Substitutions in a nanobody designed against a DUF2442 protein

The starting design is a 126-residue nanobody (VHH) that lies along a strand of its target, a DUF2442 domain-containing protein from Bacillota, and reaches across to a helix. Every structure and outcome here is a prediction from a structural model, plausible but untested by experiment.

Target sequence: MEGRPITKVEPMENGMLQVTFDTGNFVTVDMKPRFTGFRFGALQHSDIWNSADTDGSFVHWYKSGCPAPVAELAYDEIMKMTLGKSY

Starting nanobody sequence: QVQLQESGGGLVQAGGSLTLSCAVSGLTFSTYVMGWFRQAPGKEREFVAAINADGTVMYYTDSVKGRFTISRDNAKNTVFLQMNSLKPEDTAVYYCAAARSGYFLFDPIEEAFDYWGQGTQVTVSS

Structure prediction before any mutation:
């Protein structure tokens, strides 16, 4: 059973996502390479990009008027991005 | 014959800026995670920042939030640390280090890094 390792998410300029962890440490992830893919293509729209939030385990993005996220990124996936492999 | 050579350290006033560079030779730079560590007098060496091989993920310790930026230029085999808004507590010897890709970026310990530079002194006066 995992805790809630993500404490804050901040969508930044130029497709940069800042994710802060429960230690206070943080990552900055360049999401632009993923905007051409099926999973994260919706993030090219600034309203969706800027909707980023977290439940402590996922980063979620939303389309206006929709209660379900249109994209999400799990804590474990953020950890795996350090391997240099793309989604 | 792997070499990591830091440069750019020096004496700076609090609130000032420095850019550290680390030139790397003897390895396939684009396949390595690069990191910066620092050691203040009388303290253990601590993690500062790391960047994955293709430069798309940058991981930082809490104390440098909003002030330090790690970057890399894989064409020039060089990793950088831009340090802004420097504080006296940033005074330390800063070390460049290289590790093969793995899970350790989110828990960067010294033992995960295979190669180390000699260090460059950063002194921040109040």
């Amino acid at each position: 059973m995992e805790g809630r390792p993500i404490t804050k998410v901040e969508p930044m300029e130029n497709g940069m996502l800042q994710v802060t962890f429960d230690t206070g440490n943080f990552v900055t992830v360049d999401m632009k390479p993923r905007f051409t893919g099926f999973r994260f293509g919706a993030l090219q729209h600034s309203d969706i990009w800027n909707s980023a939030d977290t439940d402590g385990s996922f980063v979620h993005w939303y389309k206006s008027g929709c209660p379900a996220p249109v994209a999400e990124l799990a804590y474990d996936e953020i950890m795996k991005m350090t391997l240099g492999k793309s989604y | 014959q792997v070499q990591l050579q830091e440069s750019g350290g020096g004496l700076v006033q609090a609130g000032g800026s420095l850019t550290l560079s680390c030139a790397v030779s003897g390895l396939t730079f684009s396949t390595y995670v690069m990191g910066w560590f620092r050691q203040a007098p009388g303290k253990e060496r601590e993690f500062v920042a790391a960047i994955n091989a293709d430069g798309t993920v940058m991981y930082y310790t809490d104390s440098v939030k909003g002030r330090f930026t790690i970057s890399r230029d894989n064409a020039k085999n060089t990793v950088f640390l831009q340090m802004n808004s420097l504080k006296p507590e940033d005074t330390a010897v800063y070390y460049c280090a290289a590790a093969r890709s793995g899970y350790f970026l989110f828990d960067p310990i010294e033992e995960a890094f295979d190669y180390w530079g000699q260090g460059t002194q950063v002194t921040v006066s109040s």

Numbering runs sequentially along each chain and follows no antibody scheme. The binder's CDR2 and adjoining framework pair with the target strand, backbone to backbone: T56 with target D30, M58 with target T28, and Y60 with target F26. Between them, binder V57 and Y59 rest on a largely hydrophobic surface. Binder D62 meets target G24 and N25, while binder K65 forms a salt bridge with target E10, close to the like charge of target K8. At the helix, binder N52, G102 and L105 contact target T82, and binder F106 leans on target M79.

1. In CDR3, G102 makes a backbone hydrogen bond to target T82, and Y103 grazes target M79, T82 and L83. How does G102A/Y103F compare with the starting design? It ranks worse, and the model cannot place the binder reliably. Alanine may restrict a backbone shape that glycine allows, or the tyrosine hydroxyl may be missed, but the pair does not separate these possibilities.

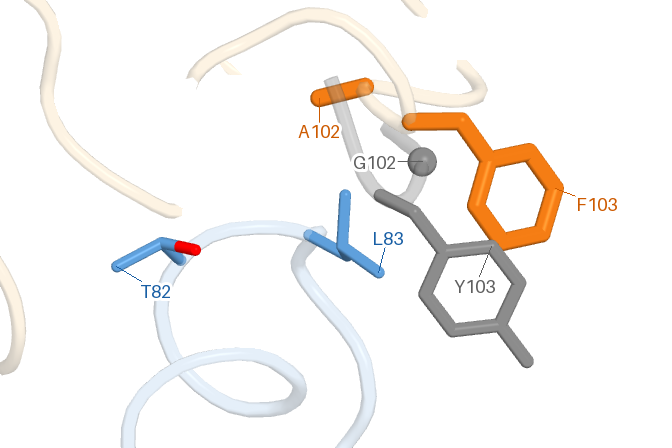
G102A/Y103F beside target T82 and L83, with old side chains in gray, new ones in orange and target residues in blue. These views use one predicted model apiece and draw its polar contacts as dashes; the discussion ignores those that don't recur across predictions.

2. In CDR2, N52 hydrogen-bonds to the backbone of target M81 and rests against target T82, while T56 pairs with target D30. What follows from N52V/T56Y? The result is a predicted loss, with no dependable binding position. Valine lacks asparagine's hydrogen-bonding amide, and tyrosine may be too bulky for the end of the paired strand. Either could be responsible.

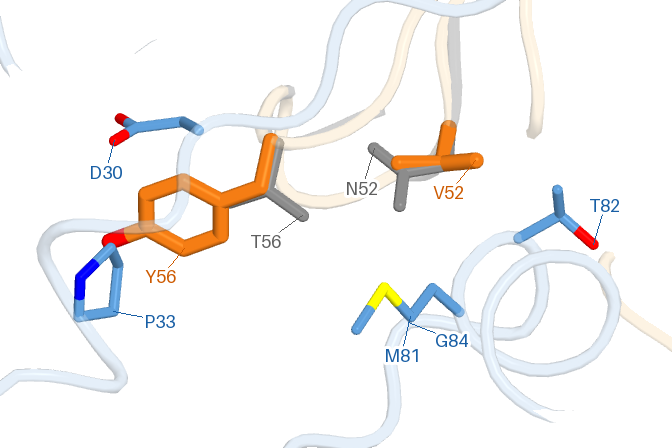
N52V/T56Y laid onto the earlier design's pose, with target D30, M81 and T82.

3. Suppose N52, with its bond to target M81, changes together with Y103, at the fringe of the target helix. How does N52V/Y103S fare? The calculation disfavors it and leaves its placement uncertain. Both variants carrying N52V lose, which suggests that the amide is useful, although a second substitution clouds each comparison.

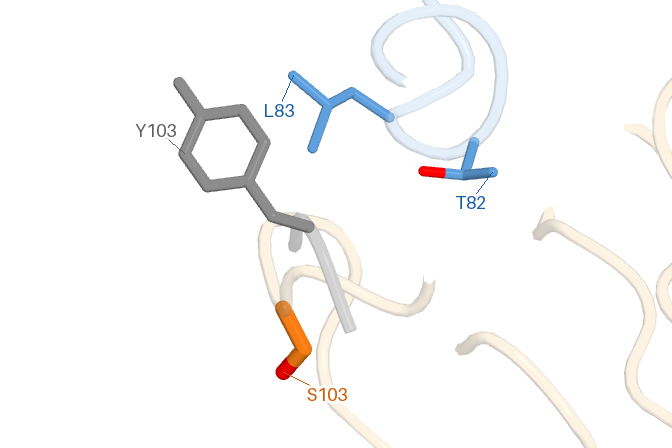
Y103S laid onto the earlier design's pose, near target T82 and L83.

4. Binder Y59 lies against target F21, N25, F26 and V27 and hydrogen-bonds to that asparagine, while binder L105 touches target T82. What does Y59H/L105W do? It is predicted to diminish binding, and no clear arrangement of the complex emerges. The smaller, more polar histidine may cover the tyrosine's patch poorly, or tryptophan may crowd the helix.

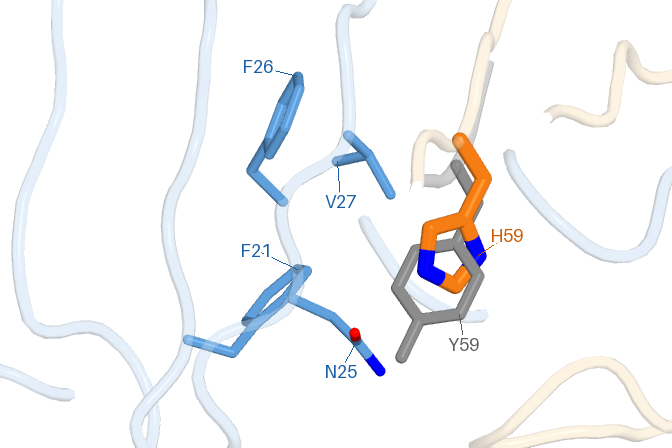
Y59H among target F21, N25, F26 and V27.

5. Y59P/G102S replaces the tyrosine lying on the target strand and the glycine bonded to target T82. Where does it rank? It ranks worse than the start, with contacts too uncertain to describe. Proline removes the aromatic ring and generally fits badly in a strand, making it a plausible cause, though the serine may contribute.

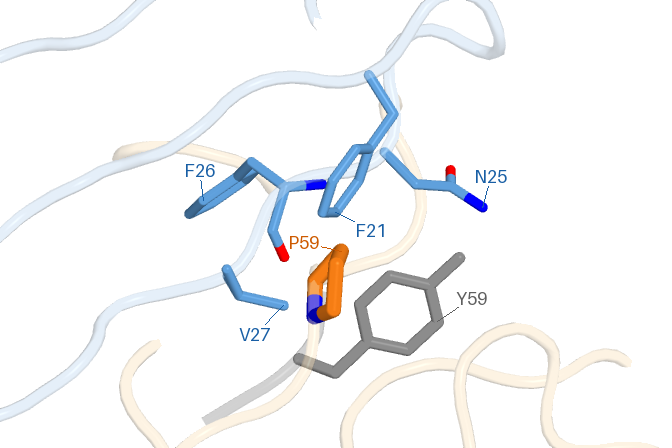
Y59P laid onto the earlier design's pose, with target F21, N25, F26 and V27.

6. Binder Y103 only brushes the end of the target helix, and binder E111 has no consistent contact. What is the effect of Y103K/E111G? The pair brings a predicted loss, so the starting design remains the best design so far. The variant has no trustworthy pose, and the old contacts explain little. A more positive or more flexible CDR3 might be the cause.

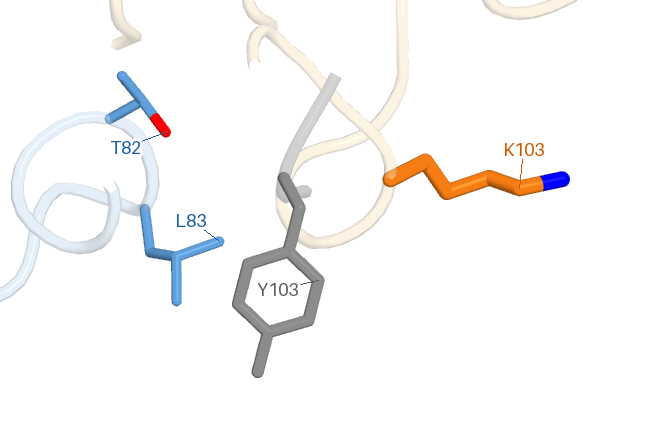
Y103K laid onto the earlier design's pose, near target T82 and L83.

7. Binder F113, in CDR3, makes no lasting contact with the target. What happens when F113Y adds a hydroxyl to its ring? There is a large predicted gain, and this becomes the best design so far. Y113 has no stable contact either, so direct interactions do not explain the result. The hydroxyl may help hold CDR3 in a suitable shape within the nanobody.

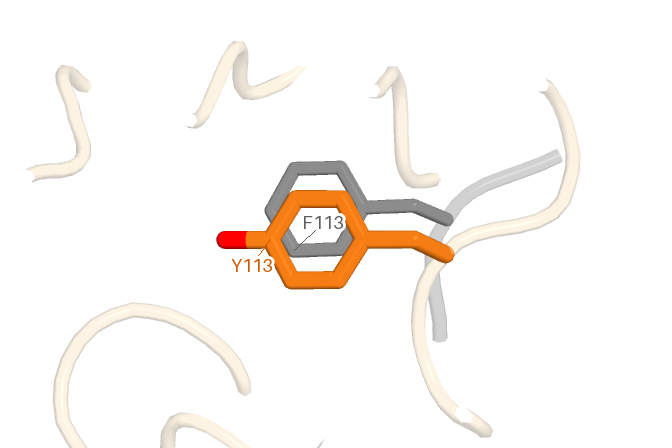
F113Y, with no target residue close enough to be drawn.

8. With Y113 in place, I109S/E110D changes two CDR3 residues that also lack regular contact with the target. How does the calculation respond? It favors the pair, and both substitutions are carried forward. Neither new residue engages the target steadily, so contacts again offer no explanation. Replacing a hydrophobic side chain with a small polar one, or shortening the acidic one, may suit the loop's conformation.

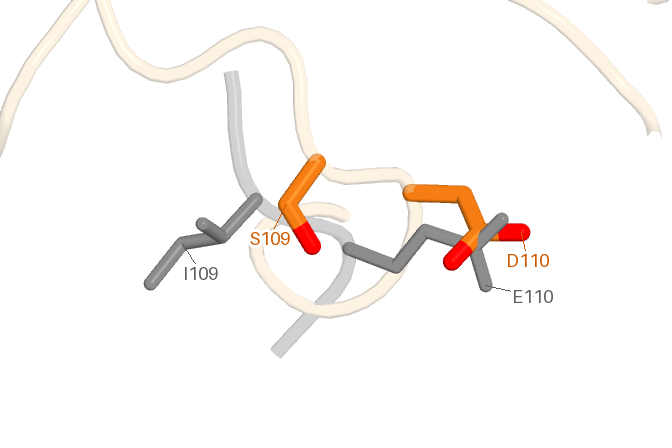
I109S/E110D, with no target residue near enough to be shown.

9. Binder L105 sits against target T82, whereas binder P108 has no steady partner on the target. What comes of L105M/P108T? The variant ranks better and becomes the best design so far. M105 keeps the contact with target T82, T108 lightly touches target N25, and binder N52 gains a hydrogen bond to the backbone of target T82. Flexible methionine may fit the helix more easily, or removing proline may let the loop settle. Neither substitution can be credited alone.

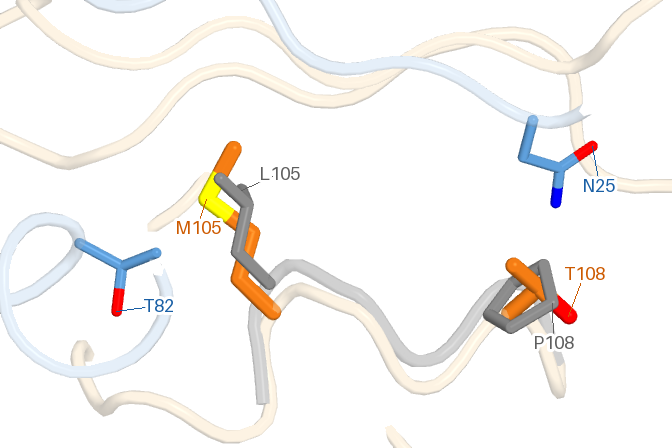
L105M/P108T with target N25 and T82.

10. In the best design so far, T56 both pairs with the backbone of target D30 and nestles against that residue. How does T56W compare? It is predicted to diminish binding sharply, and the model no longer settles on a pose. Tryptophan could in principle make the same backbone bond, so the likely difficulty is fitting its large ring where a compact threonine sits.

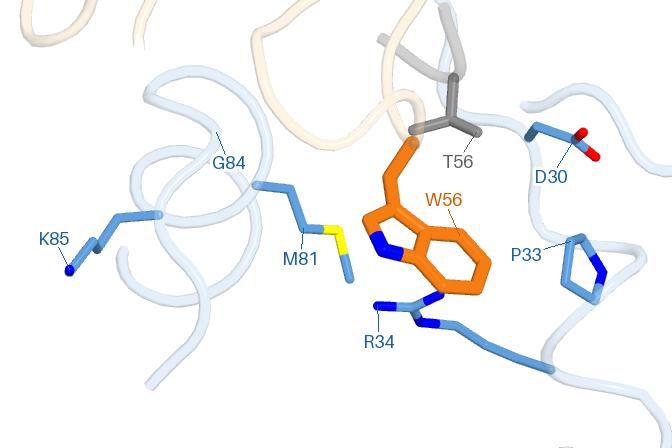
T56W with target D30, P33, R34, M81, G84 and K85.

11. By this stage binder G102 has no persistent contact with the target. What does G102Y bring? It brings a large predicted loss. Y102 makes a backbone hydrogen bond to target T82 and lies against target L83, so the added contacts do not account for the outcome. Glycine may permit a loop shape that other residues strain, which would also fit the losses of the pairs containing G102A and G102S.

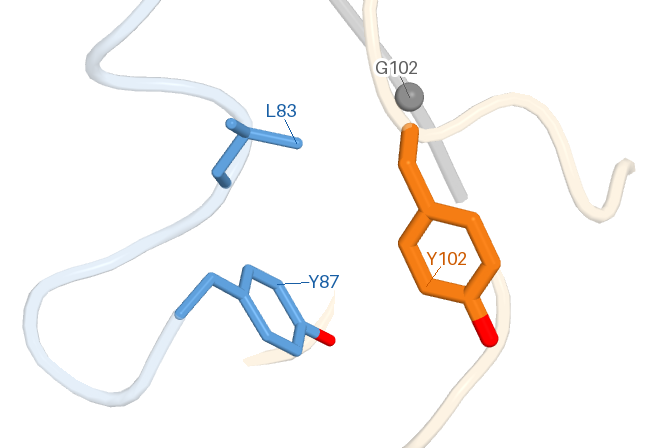
G102Y beside target L83 and Y87.

12. Binder V57 is tucked against target V29, M81 and T82, while G102 lacks a firm contact. How does V57T/G102M rank? It ranks far worse, and its position on the target is unresolved. Threonine has nearly valine's shape but would put a hydroxyl into a mostly nonpolar site. Since replacing G102 alone is costly in round 11, however, the methionine could explain much of the loss.

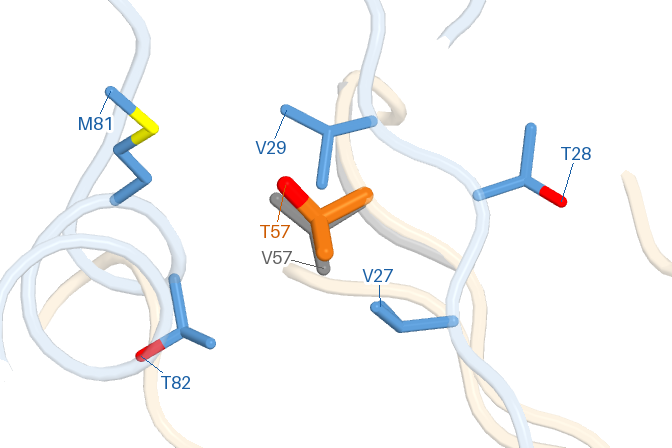
V57T laid onto the earlier design's pose, with target V27, T28, V29, M81 and T82.

13. T56S removes a methyl group from the binder residue that bonds to and rests on target D30. What is the result? Serine is disfavored, though less severely than tryptophan. S56 keeps the backbone hydrogen bond but loses the close packing against target D30. Threonine's methyl probably supplies that fit, and its branched shape may also favor an extended backbone.

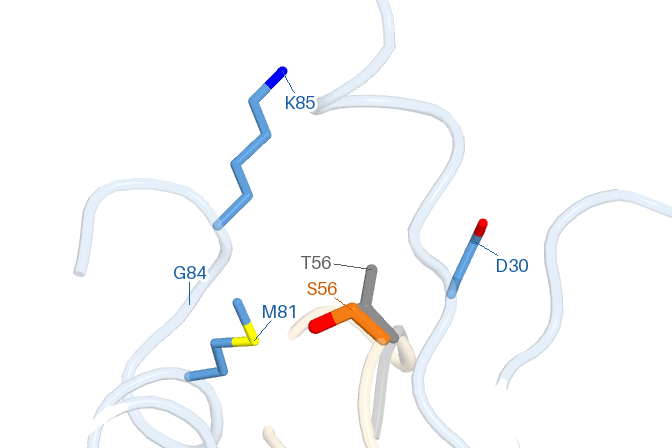
T56S with target D30, M81, G84 and K85.

14. Binder T56 pairs with target D30, and binder S101 has no sustained contact. What happens with T56P/S101P? A large predicted loss follows, without a reliable pose. Proline has no backbone amide hydrogen and restricts the chain's geometry, so it could disrupt strand pairing at position 56. It might also distort CDR3 at position 101.

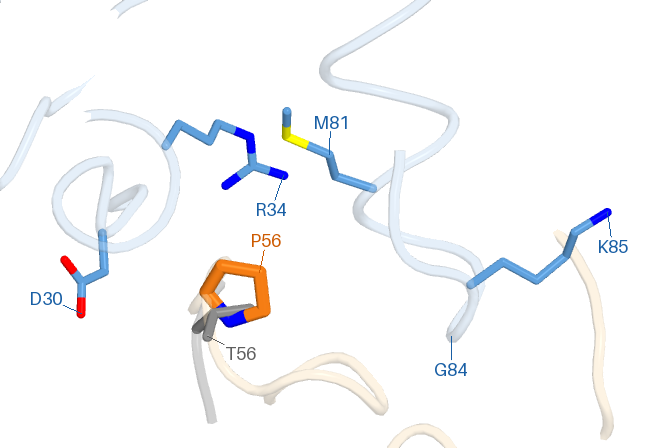
T56P with target D30, R34, M81, G84 and K85.

15. Binder N52 now touches target T82 and bonds to its backbone, while binder Y59 still covers target F21, N25, F26 and V27. How does N52G/Y59D fare? The calculation strongly disfavors it and cannot dock it with confidence. Glycine removes the amide, and aspartate puts a short, charged side chain on a largely hydrophobic patch. Both plausibly hurt, in unknown proportions.

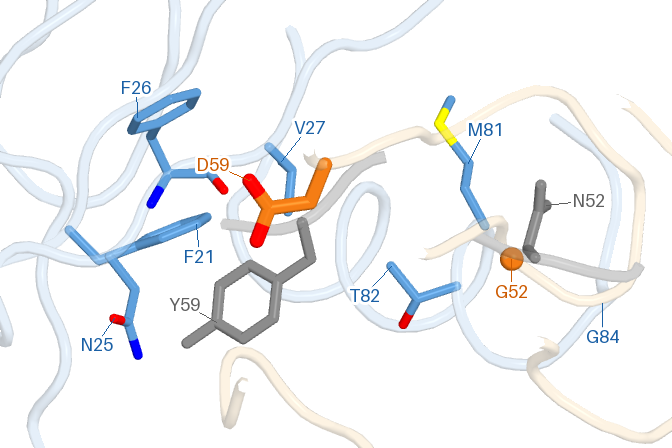
N52G/Y59D with target F21, N25, F26, V27, M81 and T82.

16. T56K puts a long, positively charged side chain in place of the threonine that lies against target D30. How does it rank? It ranks far worse, leaving the best design so far unchanged. The binder's placement is uncertain, so there is no evidence of a salt bridge to the aspartate. As with the other replacements here, losing threonine's compact, branched shape is a likely cause. Nearby target R34 and K85 might also repel lysine.

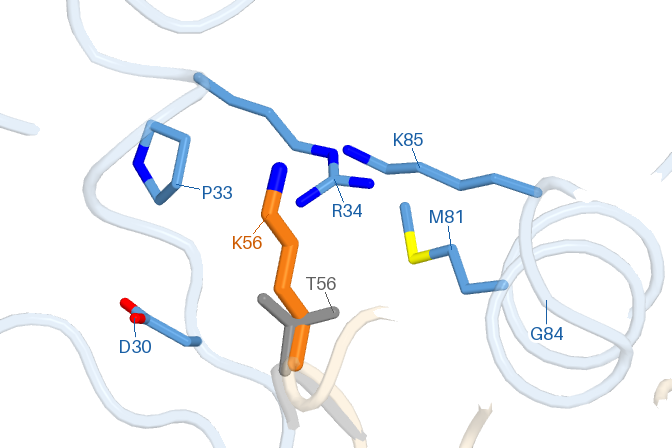
T56K with target D30, P33, R34, M81, G84 and K85.

The best design overall comes from round 9 and carries L105M/P108T/I109S/E110D/F113Y. It ranks far better than the start, and its interface is predicted with confidence.

Final nanobody sequence: QVQLQESGGGLVQAGGSLTLSCAVSGLTFSTYVMGWFRQAPGKEREFVAAINADGTVMYYTDSVKGRFTISRDNAKNTVFLQMNSLKPEDTAVYYCAAARSGYFMFDTSDEAYDYWGQGTQVTVSS

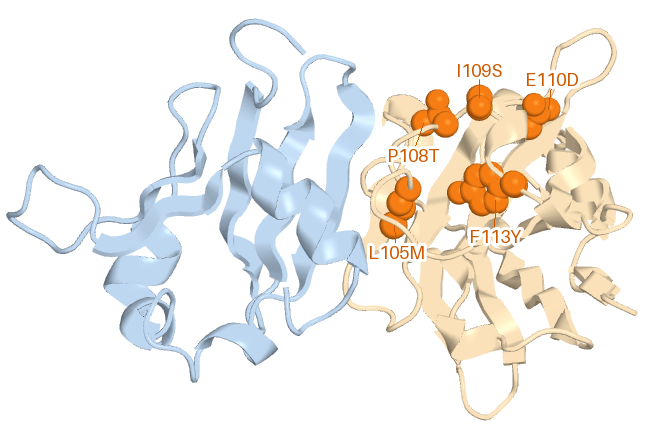
The whole final complex, with the target in pale blue, the binder in pale orange and side chains that differ from the start as orange spheres.

Against this target, the predictions favor a binder that pairs with the strand through positions 56, 58 and 60 while also covering the helix. Threonine is preferred at binder position 56, where serine, lysine and tryptophan each lose alone. The best design keeps a small hydrophobic valine at 57, an aromatic, hydrogen-bonding tyrosine at 59 and an amide at 52, though these are tested only in paired substitutions. Its hydrophobic M105 meets target T82, and its F106 spans target F21, V27, I78, M79 and T82. At the edges, binder D54 bonds to the backbone of target K85, binder D62 to target N25, and binder K65 to target E10, with no alternatives tried.

All the predicted gains come from CDR3, mostly at positions with little direct contact: tyrosine at 113, serine and aspartate together at 109 and 110, and methionine and threonine together at 105 and 108. The predictions favor keeping glycine at 102, even when a larger residue adds contacts. Less certainly, they favor keeping tyrosine at 103 and avoiding proline in the pairing strand or more polar residues at 57 and 59.